# Fitting a nanobody to a RelE/ParE family toxin

The target is a bacterial RelE/ParE family toxin from a type II toxin-antitoxin system. The binding site spans a strand near its N-terminus and the neighboring helices.

Target sequence: MPFEIILAPEANADLRGIRAFHRAEILGAIDSHLQYAPTNLSRSRIKRLRLIDSPAYRLRVGDYRVYYDVNDDAQTVNILRVIHKGDSARYLGEAGGDA

Starting nanobody: EVQLVESGGGLVQPGGSLRLSCAASGRTLSNDSMAWFRQAPGQEREFVAGIFGSDGITLYADSVRGRFTNSRDNSKNTLYLQMNSLRAEDTAVYYCAAIYGIDRDDVYRADYYFYWGQGTLVTVSS

The two are predicted to dock like this:
């Protein structure tokens, strides 16, 4: 059974602000990598973020980072934000500070 | 590659019926937010009906409630819109749209959907 993928309102807004070509690549990567094995870590594609409670995971797609949580009991992937790599350190600092 | 292809539009008299289909490929849509939007000339796209999430909750615009029925056949990866008691104001191009799960308060917003079909024309005229 594939995971149900859910876009938070902020992630939807992030995607609306990304040029269509890059958005299509990001959506394709979400489909390819997060439906069946969202916690299958790799050296460069999927990373677990252990220093903060949420987001718990990151998917890399070119210059973009998809930040998400996984609920194994509900079989859901919650896409929280889609951030350009140039803004990722700022985003993660703010997310950790909110904990 | 995700594709949505609408069919079933045409010319029909007021009071008539049509059934629209939206066939999807490249992605299984059983857990998605899926909706029909329509656009008359000179107007913005407006929400008509949708089916949302794996439990298949359906919502309708007030203007079509009781006349239109939205359904999904997961075995065929296809969304249907049965349109009964058609009126002249139903004349529009009807679009199928899809995206992952989104907040139910946001499902009416066309800018929240990133997959779109090409549209099928429905003309209701005497």
């Amino acid at each position: 059974m594939p995971f149900e993928i859910i876009l938070a309102p902020e992630a939807n807004a992030d995607l609306r602000g990304i040029r269509a070509f890059h958005r299509a690549e990001i959506l394709g990567a979400i489909d390819s990598h997060l439906q069946y094995a969202p916690t299958n870590l790799s050296r460069s594609r999927i990373k677990r973020l252990r220093l903060i409670d949420s987001p718990a995971y990151r998917l890399r797609v070119g210059d973009y980072r998809v930040y998400y949580d996984v609920n194994d009991d509900a079989q859901t992937v919650n896409i929280l934000r889609v951030i350009h790599k140039g803004d990722s350190a700022r985003y993660l600092g703010e997310a950790g500070g909110d904990a | 590659e995700v594709q949505l292809v609408e069919s079933g539009g045409g010319l029909v008299q007021p009071g008539g019926s049509l059934r629209l289909s939206c066939a999807a490929s490249g992605r299984t849509l059983s857990n998605d937010s899926m909706a029909w939007f329509r656009q008359a000339p000179g107007q913005e796209r407006e929400f008509v009906a949708g089916i949302f999430g794996s439990d298949g909750i359906t919502l309708y615009a007030d203007s079509v409630r009781g006349r239109f029925t939205n359904s999904r056949d997961n075995s065929k990866n296809t969304l249907y819109l049965q349109m009964n008691s058609l009126r002249a104001e139903d004349t529009a191009v009807y679009y199928c749209a899809a995206i992952y799960g989104i907040d139910r308060d946001d499902v009416y917003r066309a800018d929240y959907y990133f997959y779109w079909g090409q549209g099928t024309l429905v003309t209701v005229s005497s």

Every structure here, and every rise, fall or lack of change in affinity, is computed rather than measured. Numbering runs sequentially along each chain, without an antibody scheme. Replacements are always in the binder, and each candidate builds on the running best.

## CDR3 along the target's strand

What do Tyr100Phe and Ile102Val do to the starting design? Predicted affinity decreases sharply. Phenylalanine still rests against target Ile5, Leu7, Leu27, Ile30 and Asp31, but lacks tyrosine's hydrogen bonds to Asp31 and the Leu27 backbone. Position 102 only grazes the target either way, and neither replacement can be blamed alone.

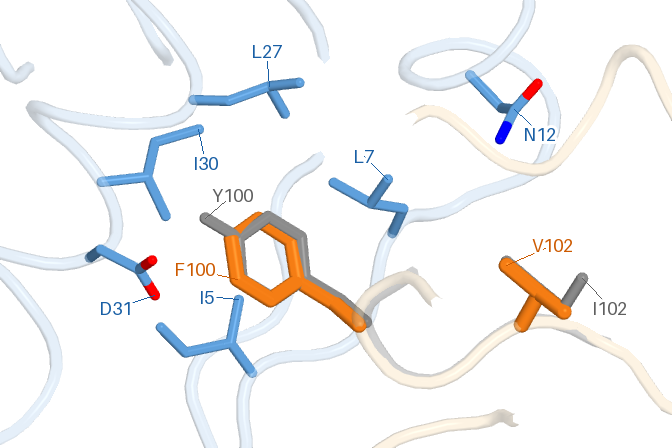
Tyr100Phe and Ile102Val near target Leu7, Asn12 and Asp31, with old side chains gray, new ones orange and target residues blue. In every panel, a dashed line is a polar contact in that particular model; the text follows the consensus of the predictions, so the two can differ.

How about Tyr100Ile with Arg27Tyr in CDR1? Predicted affinity falls steeply, and the binder cannot be placed reliably. Removing both the aromatic ring at 100 and arginine's salt bridge to target Asp31 may explain this.

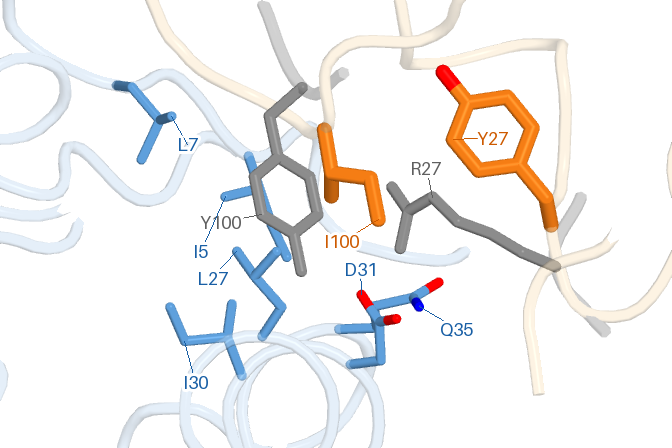
Tyr100Ile and Arg27Tyr overlaid on the earlier pose, near target Ile30 and Asp31.

What follows from Gly101Val and Tyr112Asn? Predicted affinity increases, making this the running best. Valine keeps the backbone hydrogen bonds to target Ile5 and Leu7 and adds packing against Glu4 and Ile6, as suits a branched, strand-favoring residue. Asparagine hydrogen-bonds to target Arg16 where tyrosine packed, although binder Asp111 loses its salt bridge there. Either replacement could supply the gain.

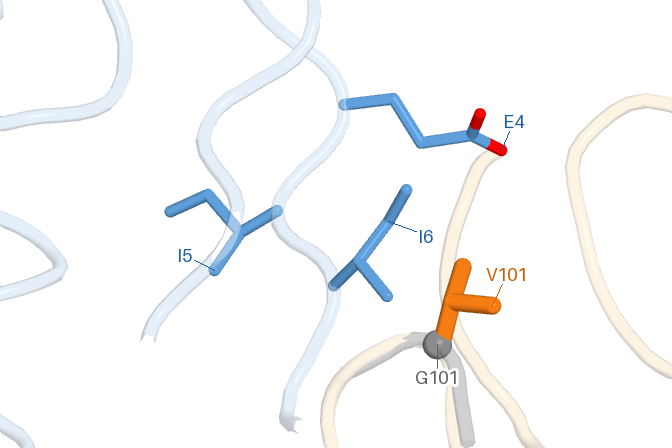
Gly101Val beside target Glu4, Ile5 and Ile6.

And Val101Ala with Phe114Ile? Predicted affinity drops a long way, with no dependable model of the complex. Alanine offers the strand less surface, and isoleucine probably cannot match the ring's reach across target Leu15, Arg16, Arg23 and Leu27.

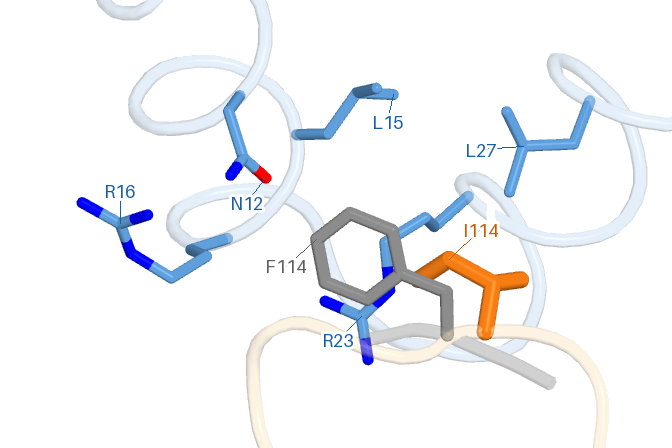
Phe114Ile among target Leu15, Arg16, Arg23 and Leu27.

## Around target Leu27 and Asp31

Where does Tyr100Phe lead when paired with Asp111Asn? Predicted affinity holds about level, so the running best stays. The ring keeps its packing without its hydrogen bonds, and asparagine lies against target Arg16 as aspartate did. The tyrosine hydroxyl appears dispensable here.

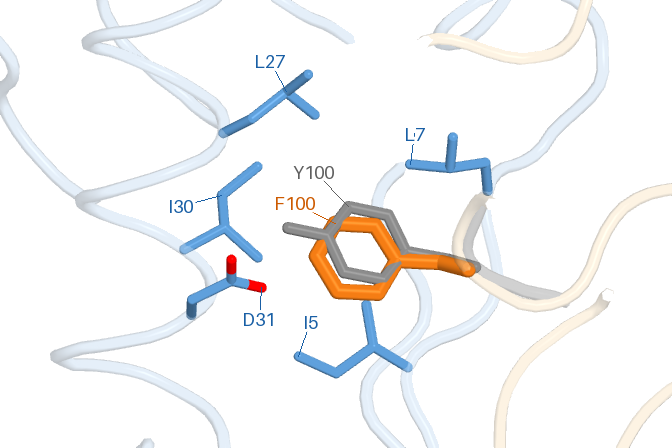
Tyr100Phe among target Ile5, Leu27 and Asp31.

Do Arg27Leu and Val101Lys shift the balance? Predicted affinity hardly moves, and neither is kept. Leucine touches target Asp31 without the salt bridge, while lysine preserves valine's backbone bonds and packing on target Glu4 and Ile6. Its long hydrocarbon stem may stand in for valine.

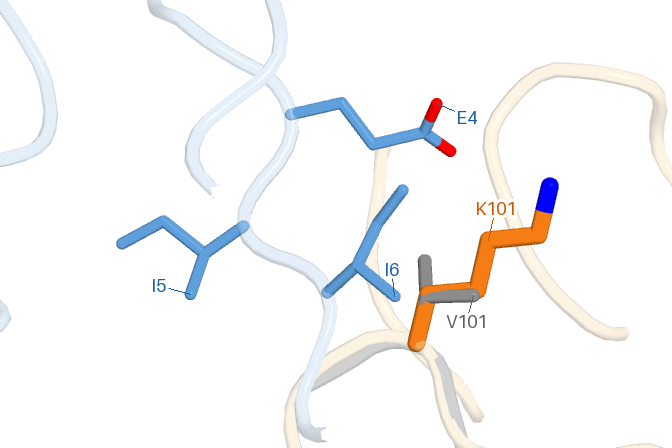
Val101Lys beside target Glu4, Ile5 and Ile6.

What of Tyr100Asp with Tyr115Phe? A large decrease in predicted affinity follows, and the binding geometry is uncertain. Aspartate would bring negative charge into a largely nonpolar patch beside target Asp31, while phenylalanine cannot keep binder Tyr115's hydrogen bond to that residue.

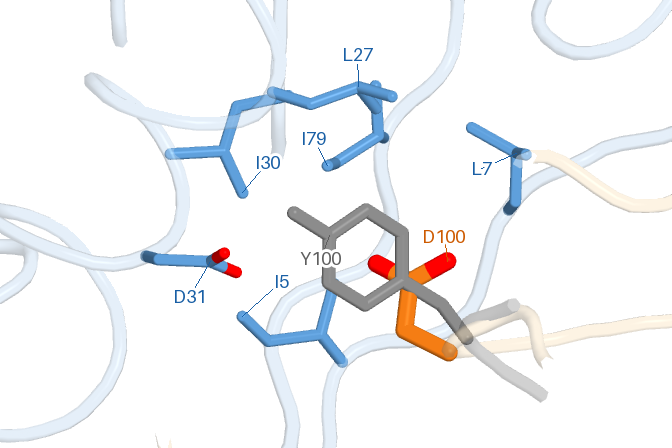
Tyr100Asp overlaid on the earlier pose, near target Ile5, Ile30 and Asp31.

How does a candidate with Phe52Gly and Tyr115Trp fare? Predicted affinity rises, and both are carried forward. Position 52, in CDR2, has no lasting target contact before or after, and tryptophan only brushes target Leu27, giving up the bond to Asp31. These contacts do not explain the gain. It may be indirect: binder Ile99 now reaches target Leu27 and binder Asp111 regains its salt bridge, though binder Tyr100 leaves target Leu7.

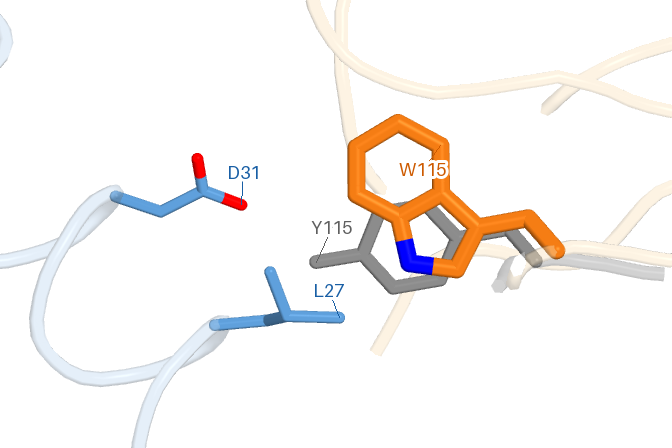
Tyr115Trp near target Leu27 and Asp31.

What happens with Tyr100Asn and Ile102Val? Predicted affinity decreases greatly, and no clear binding mode emerges. Small, polar asparagine probably cannot cover target Ile5, Leu27 and Ile30 as the ring does, and valine shortens a side chain that rested on target Leu7.

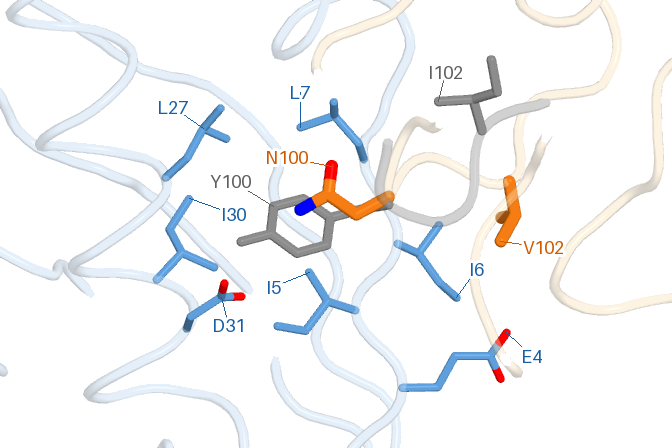
Tyr100Asn and Ile102Val overlaid on the earlier pose, near target Ile5, Leu7 and Leu27.

## The helical face and its neighbors

What comes of Phe114Trp with Trp115Val? Predicted affinity is much lower. Tryptophan at 114 keeps target Arg23 and Leu27 but loses Asn12, Leu15 and Arg16, and valine makes no stable contact. The loop seems to sit less fully on the helices.

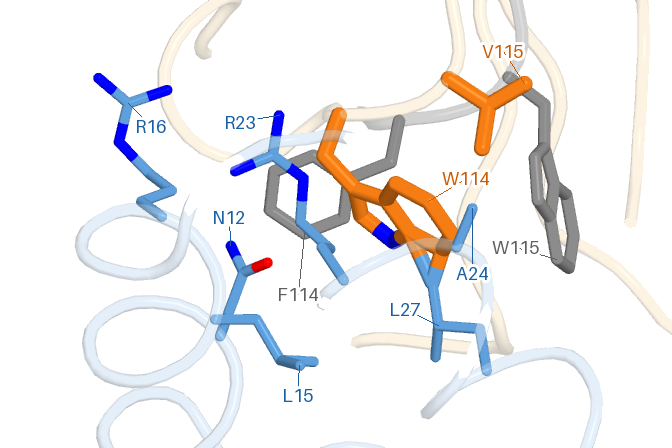
Phe114Trp and Trp115Val near target Arg16, Arg23 and Leu27.

How does the site respond to Tyr100Arg and Asn112Leu? Predicted affinity falls heavily, leaving no trustworthy pose. Arginine might pair with target Asp31, but would carry charge among nonpolar residues. Leucine cannot reproduce asparagine's hydrogen bond to target Arg16.

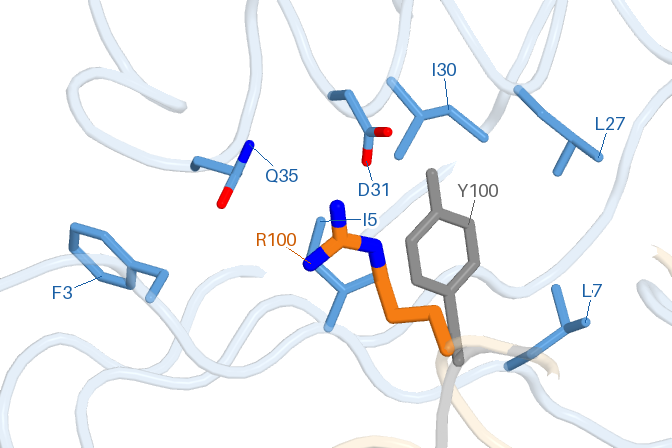
Tyr100Arg overlaid on the earlier pose, near target Ile5, Ile30 and Asp31.

And Arg27Asn together with Ile102Trp? The decrease in predicted affinity is large, and the binder's placement is unresolved. Asparagine cannot form the salt bridge to target Asp31, and tryptophan may be too bulky where isoleucine met target Leu7.

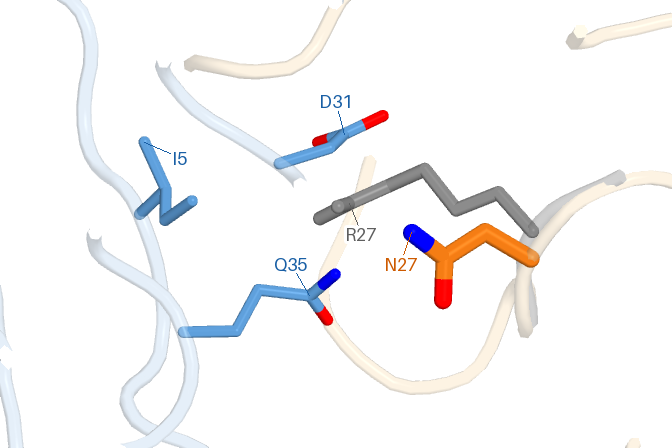
Arg27Asn overlaid on the earlier pose, near target Asp31 and Gln35.

What if Arg27Tyr accompanies Tyr100Trp? Predicted affinity drops markedly. Tryptophan covers the nonpolar patch without the old hydrogen bonds, and tyrosine at 27 loses touch with target Asp31. Binder Ile99, Asn112 and Phe114 also shed contacts, suggesting that the larger ring may displace the loop.

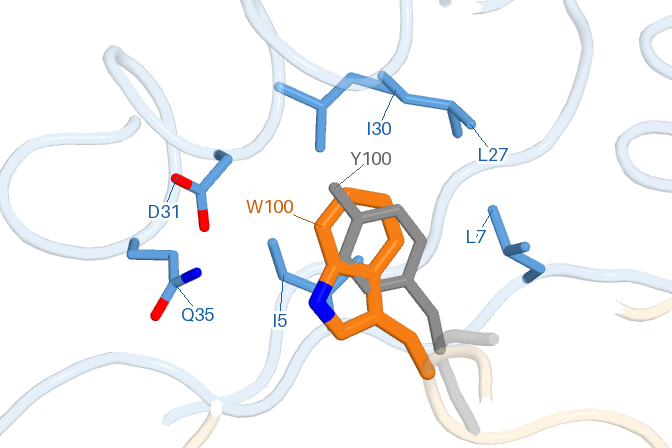
Tyr100Trp among target Ile5, Leu7, Leu27 and Asp31.

Where do Asp111His and Phe114Trp leave the design? Predicted affinity is essentially unchanged, and the running best stands. Histidine trades the salt bridge to target Arg16 for a hydrogen bond. Tryptophan spans target Leu15, Arg16, Arg23 and Leu27 and hydrogen-bonds to Asn12, so its earlier loss of contacts probably depended on its neighbors.

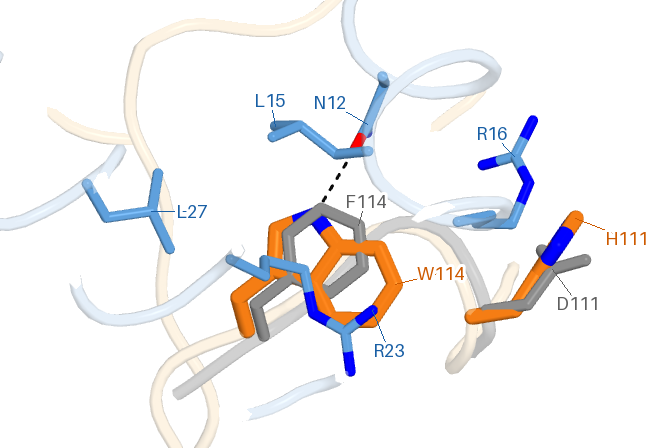
Phe114Trp and Asp111His near target Asn12, Arg16 and Leu27.

What is the effect of Ile99Phe and Asn112Phe? Predicted affinity decreases substantially. The rings add contacts with target Leu15 and Pro9 respectively, but the hydrogen bond from 112 to target Arg16 disappears. Binder Ile102 also leaves target Leu7, and binder Phe114 leaves target Leu27, so the added bulk may disrupt existing packing.

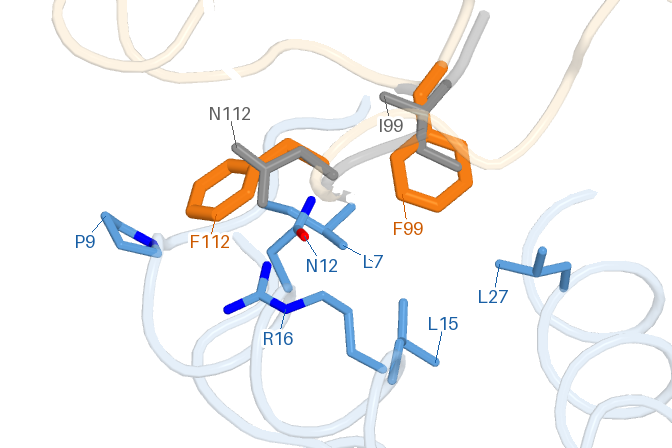
Asn112Phe and Ile99Phe near target Pro9, Leu15 and Arg16.

## Between strand and helices

How do Asn31Ser in CDR1 and Tyr100Phe work together? Predicted affinity increases, giving a new running best. Serine only skims target Glu4, where asparagine packed. Phenylalanine gives up tyrosine's hydrogen bonds but recovers contact with target Leu7. A better-seated ring is plausible, yet Tyr100Phe has now accompanied a loss, a tie and a gain, so it cannot take sole credit.

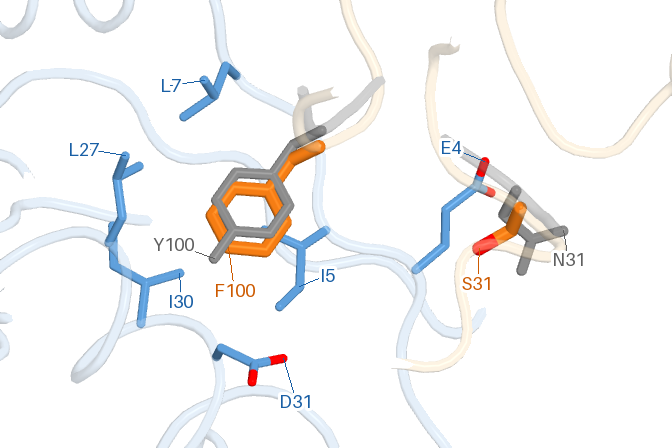
Tyr100Phe and Asn31Ser near target Glu4, Leu7 and Asp31.

What about Ile99Thr with Asn112Asp? Predicted affinity falls far. Threonine loses most of isoleucine's packing on target Leu7 and Leu27. Aspartate gains a salt bridge to target Arg16, but binder Asp111 loses its own, and the backbone bond to target Asn12 goes too. The charge pair apparently just moves while other contacts are lost.

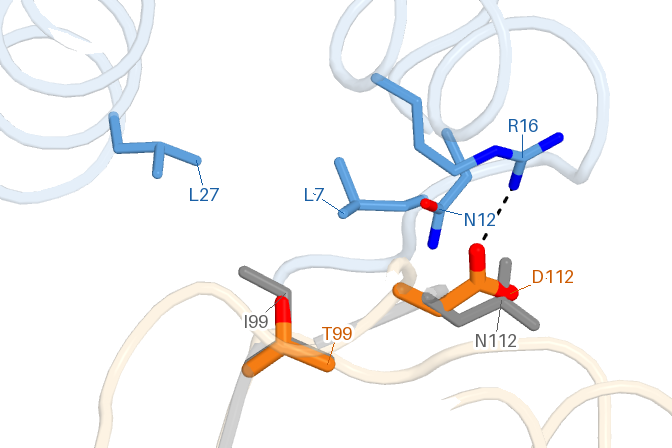
Asn112Asp and Ile99Thr near target Leu7, Asn12 and Arg16.

What do Phe100Leu and Asp111Glu bring? Predicted affinity declines steeply, with no reliable arrangement of the chains. Leucine is nonpolar but lacks the ring's broad face, and the longer glutamate may alter the pairing with target Arg16.

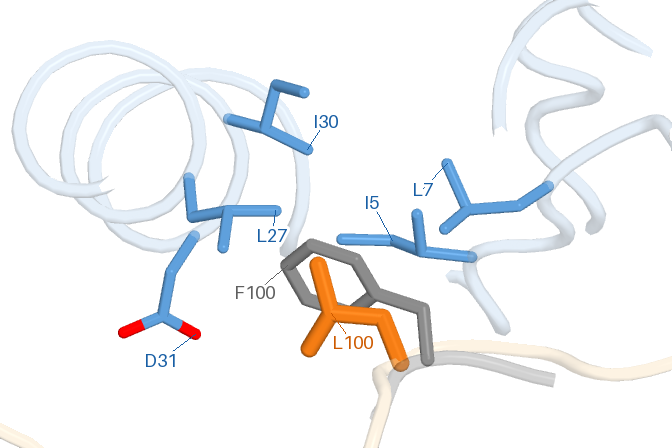
Phe100Leu overlaid on the earlier pose, near target Ile5, Leu27 and Ile30.

And Phe100Ser with Asp106Gly? Predicted affinity decreases strongly, and the pose is again uncertain. Serine would probably leave the nonpolar patch uncovered. Binder Asp106 only grazed target Pro9, although glycine there could loosen the loop.

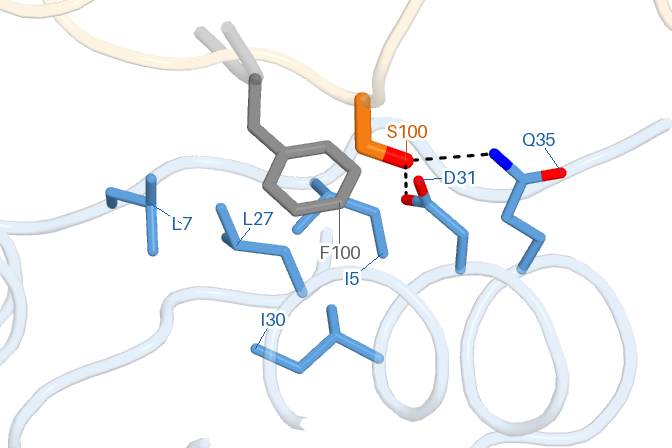
Phe100Ser among target Ile5, Leu7, Leu27 and Ile30.

## The whole interface

The best design overall carries Asn31Ser, Phe52Gly, Tyr100Phe, Gly101Val, Tyr112Asn and Tyr115Trp. Its predicted affinity is far above the starting design's, and its interface is modelled with confidence.

Final sequence: EVQLVESGGGLVQPGGSLRLSCAASGRTLSSDSMAWFRQAPGQEREFVAGIGGSDGITLYADSVRGRFTNSRDNSKNTLYLQMNSLRAEDTAVYYCAAIFVIDRDDVYRADNYFWWGQGTLVTVSS

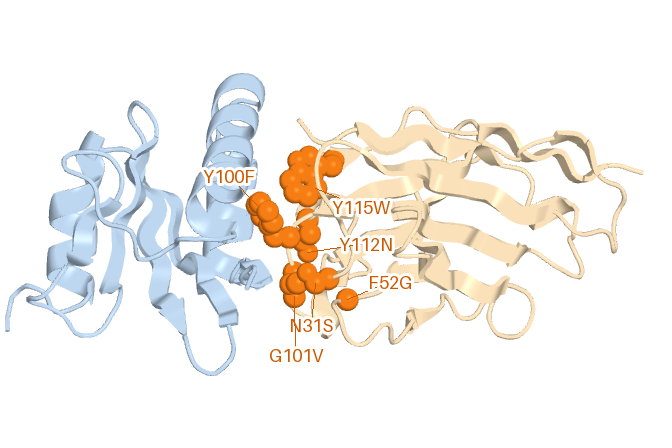
The final complex, with the target pale blue, the binder pale orange and side chains that differ from the start as orange spheres.

The predictions favor an interface carried by CDR3. Binder position 100 wants phenylalanine or tyrosine against target Ile5, Leu7, Leu27 and Ile30. Position 101 pairs its backbone with the target's strand and suits a side chain, valine or lysine, that covers target Glu4 and Ile6. Along the helices, the preference is for isoleucine at 99, an aromatic ring at 114, and polar residues at 111 and 112, such as aspartate and asparagine, facing target Arg16 and Asn12. The salt bridge from binder Arg27 appears optional.

The predictions disfavor small, charged, aliphatic or oversized residues at 100, and added bulk at 99 or 102 beside established contacts. Because every replacement came with a partner, these preferences for single positions remain inferences.